# Shaping a minibinder for a mycobacterial Ig-like protein

An arginine sits on one strand of the target, an Ig-like domain-containing protein from Mycobacterium. It offers a partner a backbone to hydrogen-bond with, a long side chain to lean on and a positive charge to live beside.

Target sequence: MHVAALFVAGSATLAGSAINATQIPTTSYDVDQIPMWLTVPVVLVVHAPSGGDYDPQIFVVCKDPGGERRGALRSSWDWPDEDGKPSKYRCFTYDLSFAIESEGEYTIGAYYDAEATDQVATPIPLAIRLAGPRLPGNNGLGTGSI

Starting minibinder, 74 residues: MLKEIFPGGYIPLGEILDVPYKDNVIKLFPYEKNDELPADIRFPSGLRLIYPFPKDISLEEFIEDVERAIKKNA

The predicted pose of the binder on its target:
Amino acid sequence: MHVAALFVAGSATLAGSAINATQIPTTSYDVDQIPMWLTVPVVLVVHAPSGGDYDPQIFVVCKDPGGERRGALRSSWDWPDEDGKPSKYRCFTYDLSFAIESEGEYTIGAYYDAEATDQVATPIPLAIRLAGPRLPGNNGLGTGSI
Amino acid sequence: MLKEIFPGGYIPLGEILDVPYKDNVIKLFPYEKNDELPADIRFPSGLRLIYPFPKDISLEEFIEDVERAIKKNA
């Protein structure tokens, strides 16, 4: 199985067997607080030769800058061969949710395993930035625990 | 949609629920695993999505997130 596209979008919808998406690629996200839960649209387009990959299963996983898994989903589908075609395609739009505990470069990837060690393709980056005043000493009281 | 099928205002764990949506029936199977509450969502098309929600997810948040997934993928 091969990945033709993997990216974060501003919005994404299925249109029959295709995808309508905006703001592709989305490469950064500004948040106004940490910690938080963030949900992003993820577009995945896969293809494979006919004669295999009939019941695929993948895990779509977000990792933080330290490589720790912060959110995941499991996706599986029936993938029959198409009559008279040497290859087959499938498109997905996922709503992936994950915990943001820090600023930095997060990654979103498709993996064959739940532990996210066997990648289907190179994971993509998503830069998370805290927009606003710095949290430590923001009010100067030393009660800035979160 | 899910509010109409949830008995007693709680998430029925370990049971496969029939969720009618448009002319389809989506199968929903919420269960406990470790510190998570996975929601196994099975579409008539053969698509299957499993969302590993936090064990302490509220009923309202669970309904909102699962209904969004169904509406987007049905």

The binder's fourth strand pairs with the target's backbone at that arginine, Arg74, and at Ser76, while its helix reaches the target's Asp95. A script chooses the swaps, making each mutant from the working design, the best binder so far. All structures and binding changes here are a computer model's predictions, not laboratory observations.

## 1. Positions 46, 47 and 50

With glutamine in place of Gly46, methionine in place of Leu47 and phenylalanine in place of Ile50, is the binder stronger or weaker than the start?

Much weaker, by prediction. On the pairing strand, Gly46 originally grazes the target's Ser76, Trp77 and Asp78, Leu47 rests on its Phe92, and Ile50 lies against its Arg74. The mutant has no reliable placement. Added bulk may crowd the strand, but no single swap can be blamed.

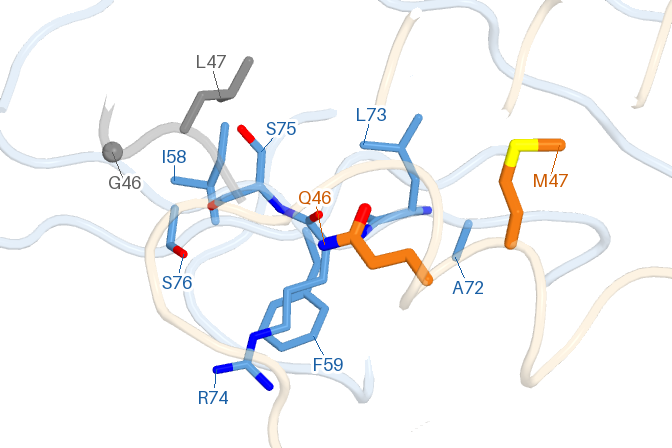
Methionine in place of Leu47 and glutamine in place of Gly46, overlaid on the earlier pose, with old side chains gray, new ones orange and target residues, including Ala72 to Ser76, blue. Only one of the repeated predictions is pictured each time, with dashes for its possible hydrogen bonds; some don't hold up in repeat predictions, and the text doesn't count them.

## 2. Position 46

Does threonine in place of Gly46 weaken or strengthen binding?

It weakens predicted binding sharply. Glycine only skims the target's Ser76 to Asp78, yet with threonine the model finds no convincing complex. Glycine needs little room and allows unusual backbone angles, so a branched side chain may crowd or distort this end of the strand.

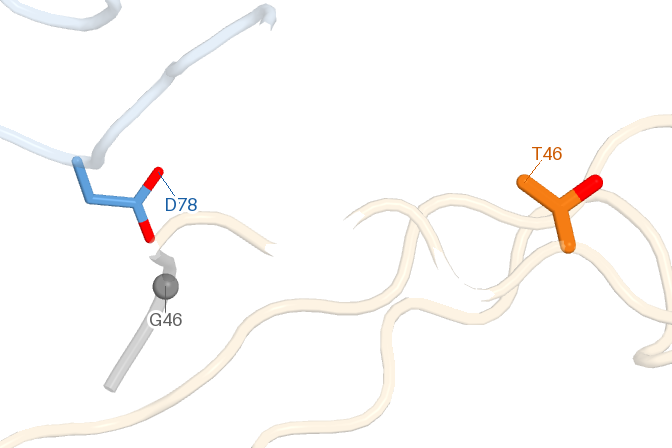
Threonine in place of Gly46, overlaid on the earlier pose near the target's Asp78.

## 3. Positions 48, 54 and 72

Do threonine in place of Arg48, leucine in place of Pro54 and arginine in place of Lys72 do anything to binding at all?

Yes, they are predicted to weaken it greatly. In the working design, Arg48 pairs with the backbone of the target's Ser76, Pro54 meets its Trp37, and Lys72 forms a salt bridge with its Asp95. Removing Arg48's charge might ease repulsion from the target's Arg74, but no net benefit appears, and the new contacts are uncertain.

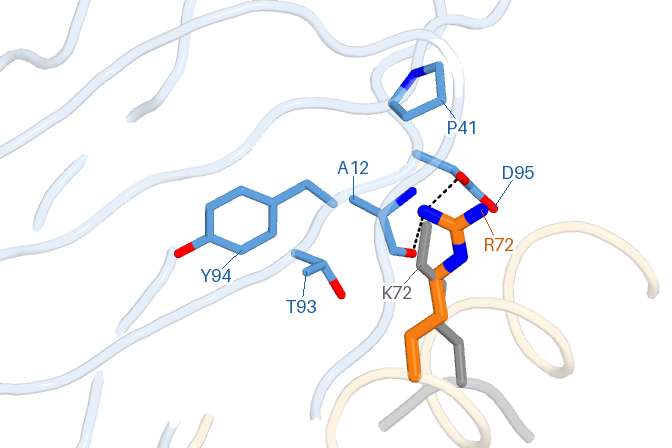
Arginine in place of Lys72, with the target's Thr93, Tyr94 and Asp95.

## 4. Positions 48, 49 and 72

Leucine in place of Arg48, tryptophan in place of Leu49 and tyrosine in place of Lys72: good idea or bad idea for binding?

A bad idea in the model, where binding drops steeply. Leu49 normally nestles against the target's Ser75 and Tyr94, where tryptophan may be too large, and tyrosine cannot reproduce Lys72's salt bridge. Without a trustworthy pose, both explanations remain guesses.

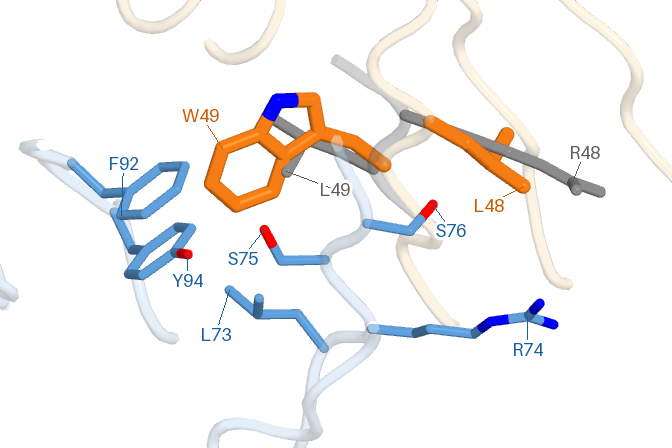
Tryptophan in place of Leu49 and leucine in place of Arg48, overlaid on the earlier pose by the target's Arg74, Ser75 and Tyr94.

## 5. Positions 50, 54 and 72

Should I expect a boost from phenylalanine in place of Ile50, tyrosine in place of Pro54 and arginine in place of Lys72?

No, expect a decline. Large rings replace the compact side chains that touch the target's Arg74 and Trp37, while position 72 stays positive. The rings may fit poorly, though the model cannot place this mutant firmly enough to say.

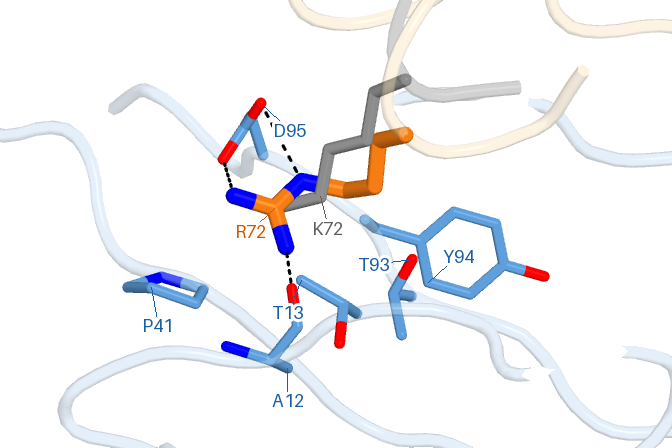
Arginine in place of Lys72, with the target's Ala12, Thr93 and Asp95.

## 6. Positions 48, 68 and 72

Were the binder to carry tryptophan in place of Arg48, lysine in place of Arg68 and glutamine in place of Lys72, how would it fare?

Likely far worse than the working design. From the helix, Arg68 and Lys72 both form salt bridges with the target's Asp95. Lysine shortens one side chain and glutamine neutralizes the other, which could loosen that grip. The bulky tryptophan is also suspect, and no dependable pose separates these possibilities.

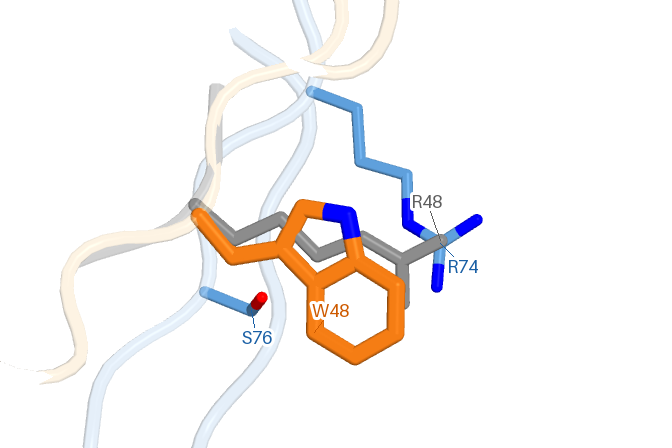
Tryptophan in place of Arg48, overlaid on the earlier pose by the target's Arg74 and Ser76.

## 7. Positions 48, 50 and 73

Which better describes a mutant with methionine in place of Arg48, leucine in place of Ile50 and arginine in place of Asn73: stronger or weaker?

Far weaker, as computed. Arg48 and Ile50 supply the backbone pairing, while Asn73, on the helix, merely brushes the target's Thr93. Leucine favors strands less than isoleucine does, which may contribute, but the mutant's position on the target is unresolved.

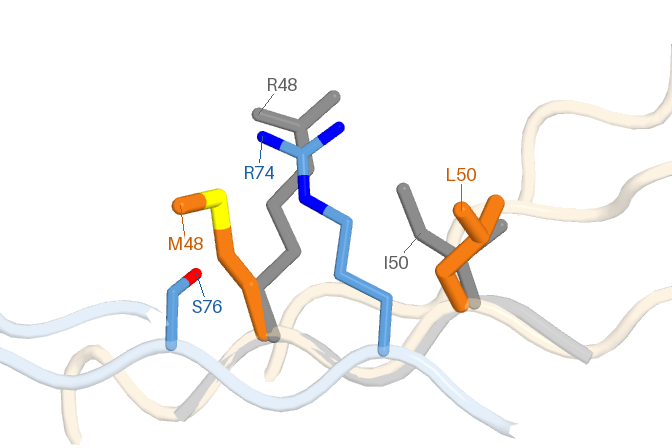
Leucine in place of Ile50 and methionine in place of Arg48, overlaid on the earlier pose by the target's Arg74 and Ser76.

## 8. Positions 47, 50 and 68

Do valine in place of Leu47, valine in place of Ile50 and methionine in place of Arg68 weaken or strengthen binding?

They weaken it, the model predicts. Valine suits strands but offers less surface to the target's Phe92 and Arg74, and methionine has no charge for its Asp95. Thinner packing and lost attraction are plausible causes, though no clear bound arrangement emerges.

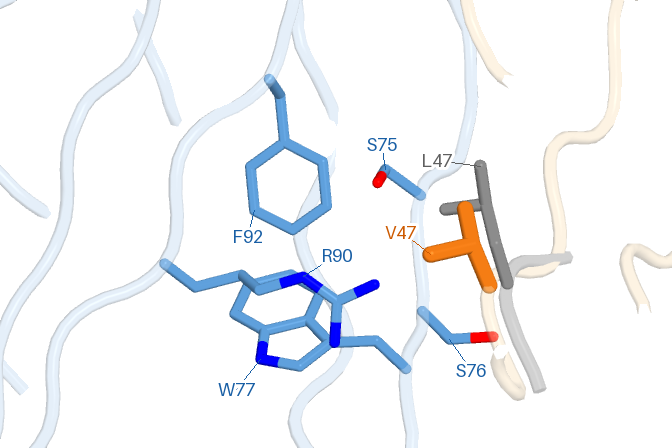
Valine in place of Leu47, with the target's Trp77, Arg90 and Phe92.

## 9. Positions 46, 49 and 52

Does binding change at all with threonine in place of Gly46, histidine in place of Leu49 and isoleucine in place of Pro52?

Yes, predicted binding falls a long way. Histidine brings polarity where leucine meets the target's Tyr94, and isoleucine replaces a proline lying on its Ala72. Their new contacts cannot be read with confidence. Since the threonine is very costly alone, this mutant says little about its companions.

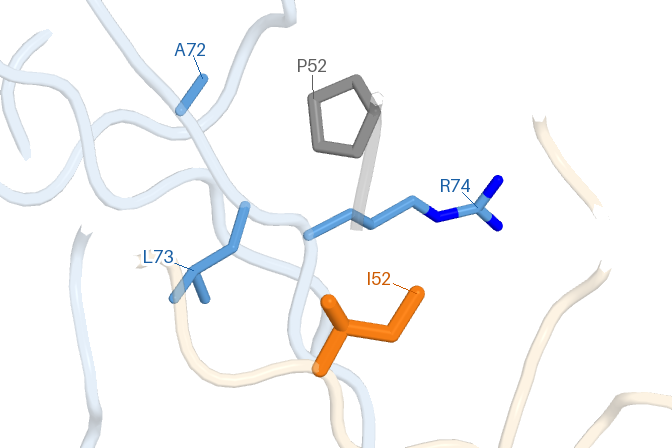
Isoleucine in place of Pro52, overlaid on the earlier pose by the target's Ala72, Leu73 and Arg74.

## 10. Positions 48, 50 and 72

Aspartate in place of Arg48, tryptophan in place of Ile50 and leucine in place of Lys72: good move or bad?

A bad move for computed affinity, which plunges. Aspartate could in principle attract the target's Arg74, but tryptophan adds bulk beside that same arginine, and leucine gives up a salt bridge to the target's Asp95. The model settles on no pose, so any new attraction is speculative.

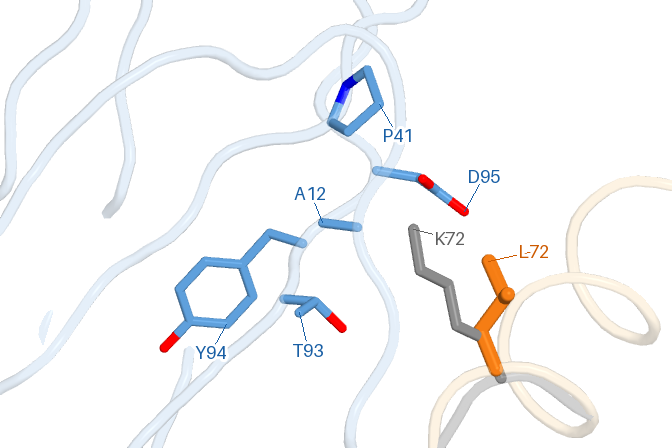
Leucine in place of Lys72, overlaid on the earlier pose by the target's Thr93 and Asp95.

## 11. Positions 48, 49 and 50

Should I expect phenylalanine in place of Arg48, valine in place of Leu49 and glutamate in place of Ile50 to boost binding?

No, expect a large decline. These swaps rewrite the stretch lying along the target's Arg74 to Ser76, and the docking becomes doubtful. Glutamate complements arginine's charge, but perhaps cannot make up for the greasy surface lost at positions 49 and 50. The starting sequence remains the working design.

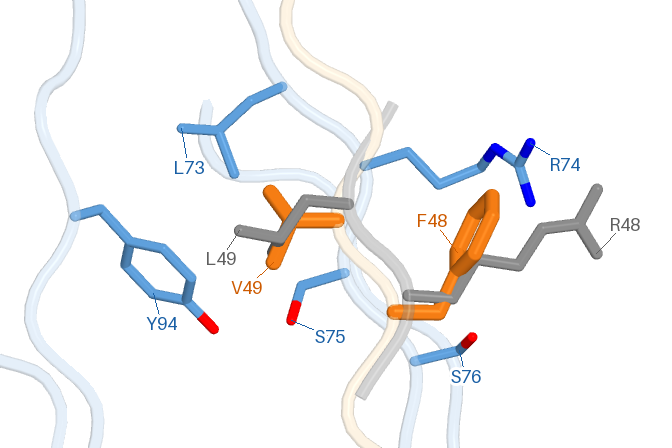
Phenylalanine in place of Arg48 and valine in place of Leu49, with the target's Arg74, Ser75 and Tyr94.

## 12. Position 38

Were the binder to carry valine in place of Pro38, how would it compare with the working design?

Far better, the model predicts. Position 38, in the binder's third strand, makes no lasting contact with the target before or after, so contacts do not explain the gain. Proline lacks a backbone amide hydrogen and often disrupts sheets, whereas valine favors them, so the swap may steady the binder's own fold. Val38 is carried forward.

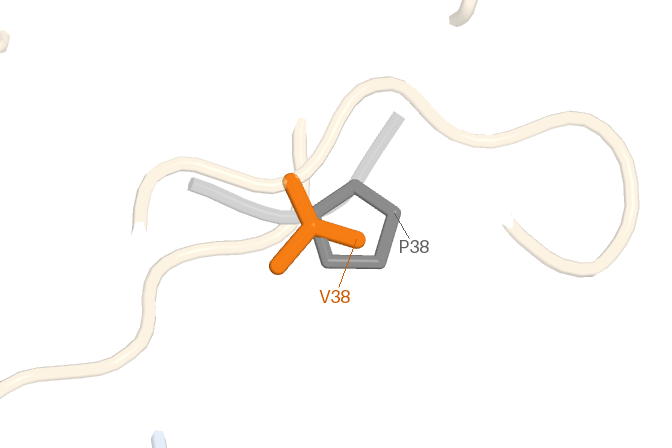
Valine in place of Pro38, with no target residue near enough to draw.

## 13. Position 68

Which better describes the mutant with tyrosine in place of Arg68: a stronger binder or a weaker one?

A much weaker one, by prediction. Arginine forms a salt bridge with the target's Asp95, while the tyrosine mutant has no secure placement. This spot on the helix seems to suit a long, flexible, positive side chain better than a rigid, neutral ring.

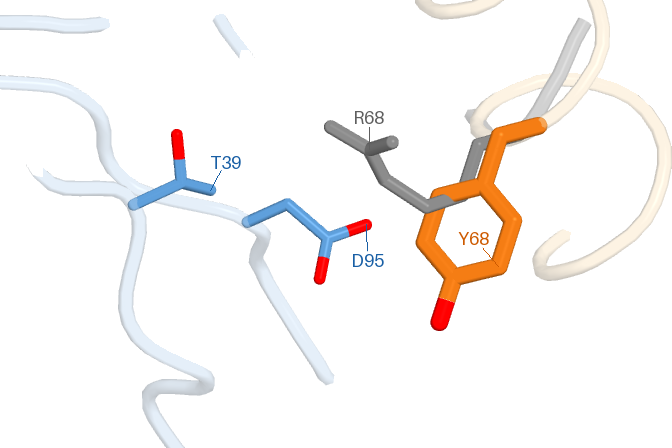
Tyrosine in place of Arg68, with the target's Thr39 and Asp95.

## 14. Positions 50, 51 and 68

Do methionine in place of Ile50, tryptophan in place of Tyr51 and lysine in place of Arg68 weaken or strengthen binding?

They weaken modelled binding severely. Met50 keeps the backbone bond and packing with the target's Arg74, and Lys68 keeps the salt bridge. But where Tyr51 touches the target's Leu73, Trp51 lies against its Asp95, and the binder shifts. The larger ring may drive that movement, although it is not tested alone.

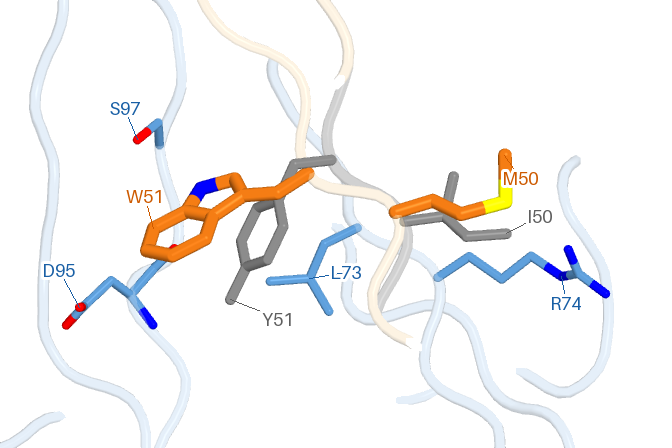
Tryptophan in place of Tyr51 and methionine in place of Ile50, with the target's Leu73, Arg74 and Asp95.

## 15. Position 61

Does tyrosine in place of Glu61 do anything to binding at all?

Not really; the prediction is about the same. Neither side chain holds a consistent contact with the target from this helix position, which may be why trading a charge for a ring matters so little. Glu61 stays.

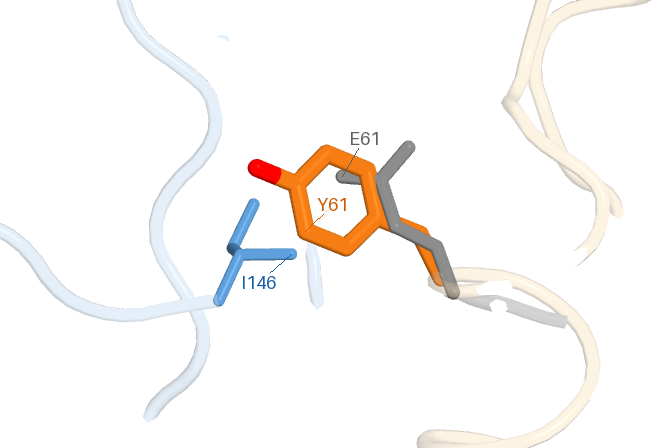
Tyrosine in place of Glu61, with the target's Ile146.

## 16. Positions 6, 52 and 60

Methionine in place of Phe6, phenylalanine in place of Pro52 and lysine in place of Glu60: good idea or bad idea?

A good idea, as predicted affinity rises greatly. Where proline touches only the target's Ala72, Phe52 also reaches its Phe59, Leu73 and Arg74 and adds a backbone hydrogen bond with Ala72. Phenylalanine brings both a broad hydrophobic face and the amide hydrogen that proline lacks. It is the likeliest contributor, since positions 6, in a loop, and 60, on the helix, have no regular target contact before or after, but its effect is not isolated.

Elsewhere, the binder's Glu36 gains a salt bridge with the target's Arg69, and Phe53 and Ile57 settle against the target's Trp37, while Arg68 loses its bridge to the target's Asp95. All three swaps join the working design.

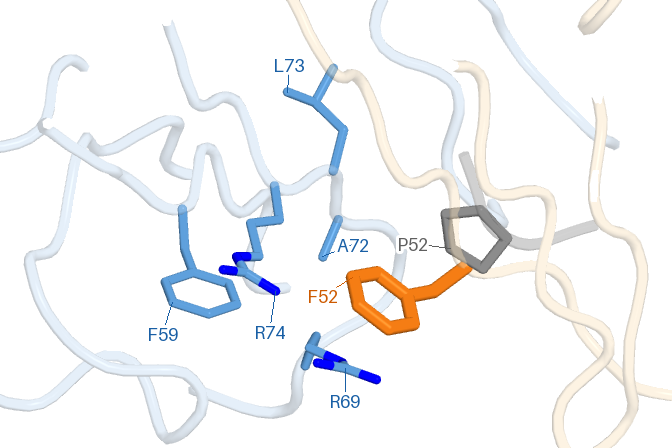
Phenylalanine in place of Pro52, with the target's Phe59, Ala72, Leu73 and Arg74.

## 17. Position 36

Should I expect proline in place of Glu36 to boost binding?

No, expect a steep decline. This third-strand position loses its salt bridge with the target's Arg69 and gains nothing in return. The binder's Phe52 also loses its backbone bond, and Phe53 and Ile57 leave the target's Trp37. Such scattered losses suggest that proline distorts the sheet as well as removing a charge. Glu36 stays.

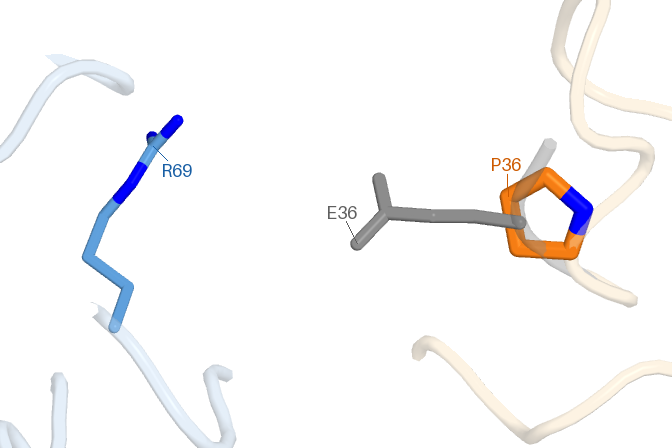
Proline in place of Glu36, with the target's Arg69.

## What the target asks of a binder

The best design overall is mutant 16, which carries Met6, Val38, Phe52 and Lys60. It is predicted to bind far better than the start, with a confidently modelled interface.

Final sequence: MLKEIMPGGYIPLGEILDVPYKDNVIKLFPYEKNDELVADIRFPSGLRLIYFFPKDISLKEFIEDVERAIKKNA

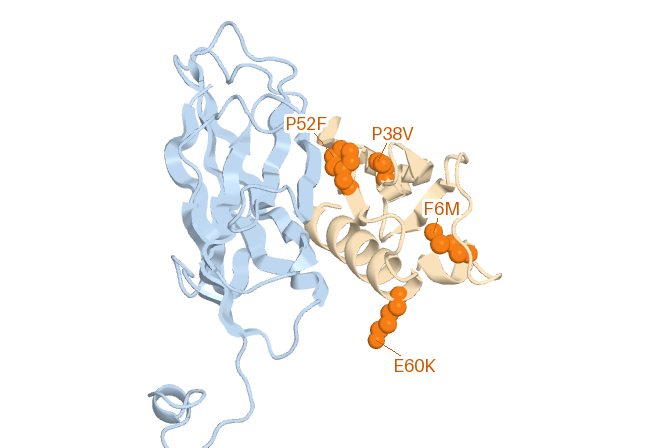
The whole final complex, with the target pale blue, the binder pale orange and side chains that differ from the start as orange spheres.

The predictions favor a binder strand whose positions 48, 50 and 52 pair with the backbone of the target's Ser76, Arg74 and Ala72. Along it they favor glycine at 46, leucines at 47 and 49 for the target's Phe92 and Tyr94, isoleucine at 50, tyrosine at 51 for its Leu73, and phenylalanine at 52 reaching its Phe59. Arg48 remains despite the nearby like charge, though it is never swapped alone.

Around that strand, the favored design surrounds the target's Trp37 with Phe53, Pro54, Ile57, Glu61 and a hydrogen bond from Asp65. It offers an acid at 36 to the target's Arg69, long positive side chains at 68 and 72 near its Asp95, and a sheet-friendly valine at 38 away from the interface.

The clearest things to avoid, by prediction, are threonine at 46, tyrosine at 68 and proline at 36 or 38. Rewriting positions 47 to 51 also looks risky, though that evidence comes entirely from combined swaps.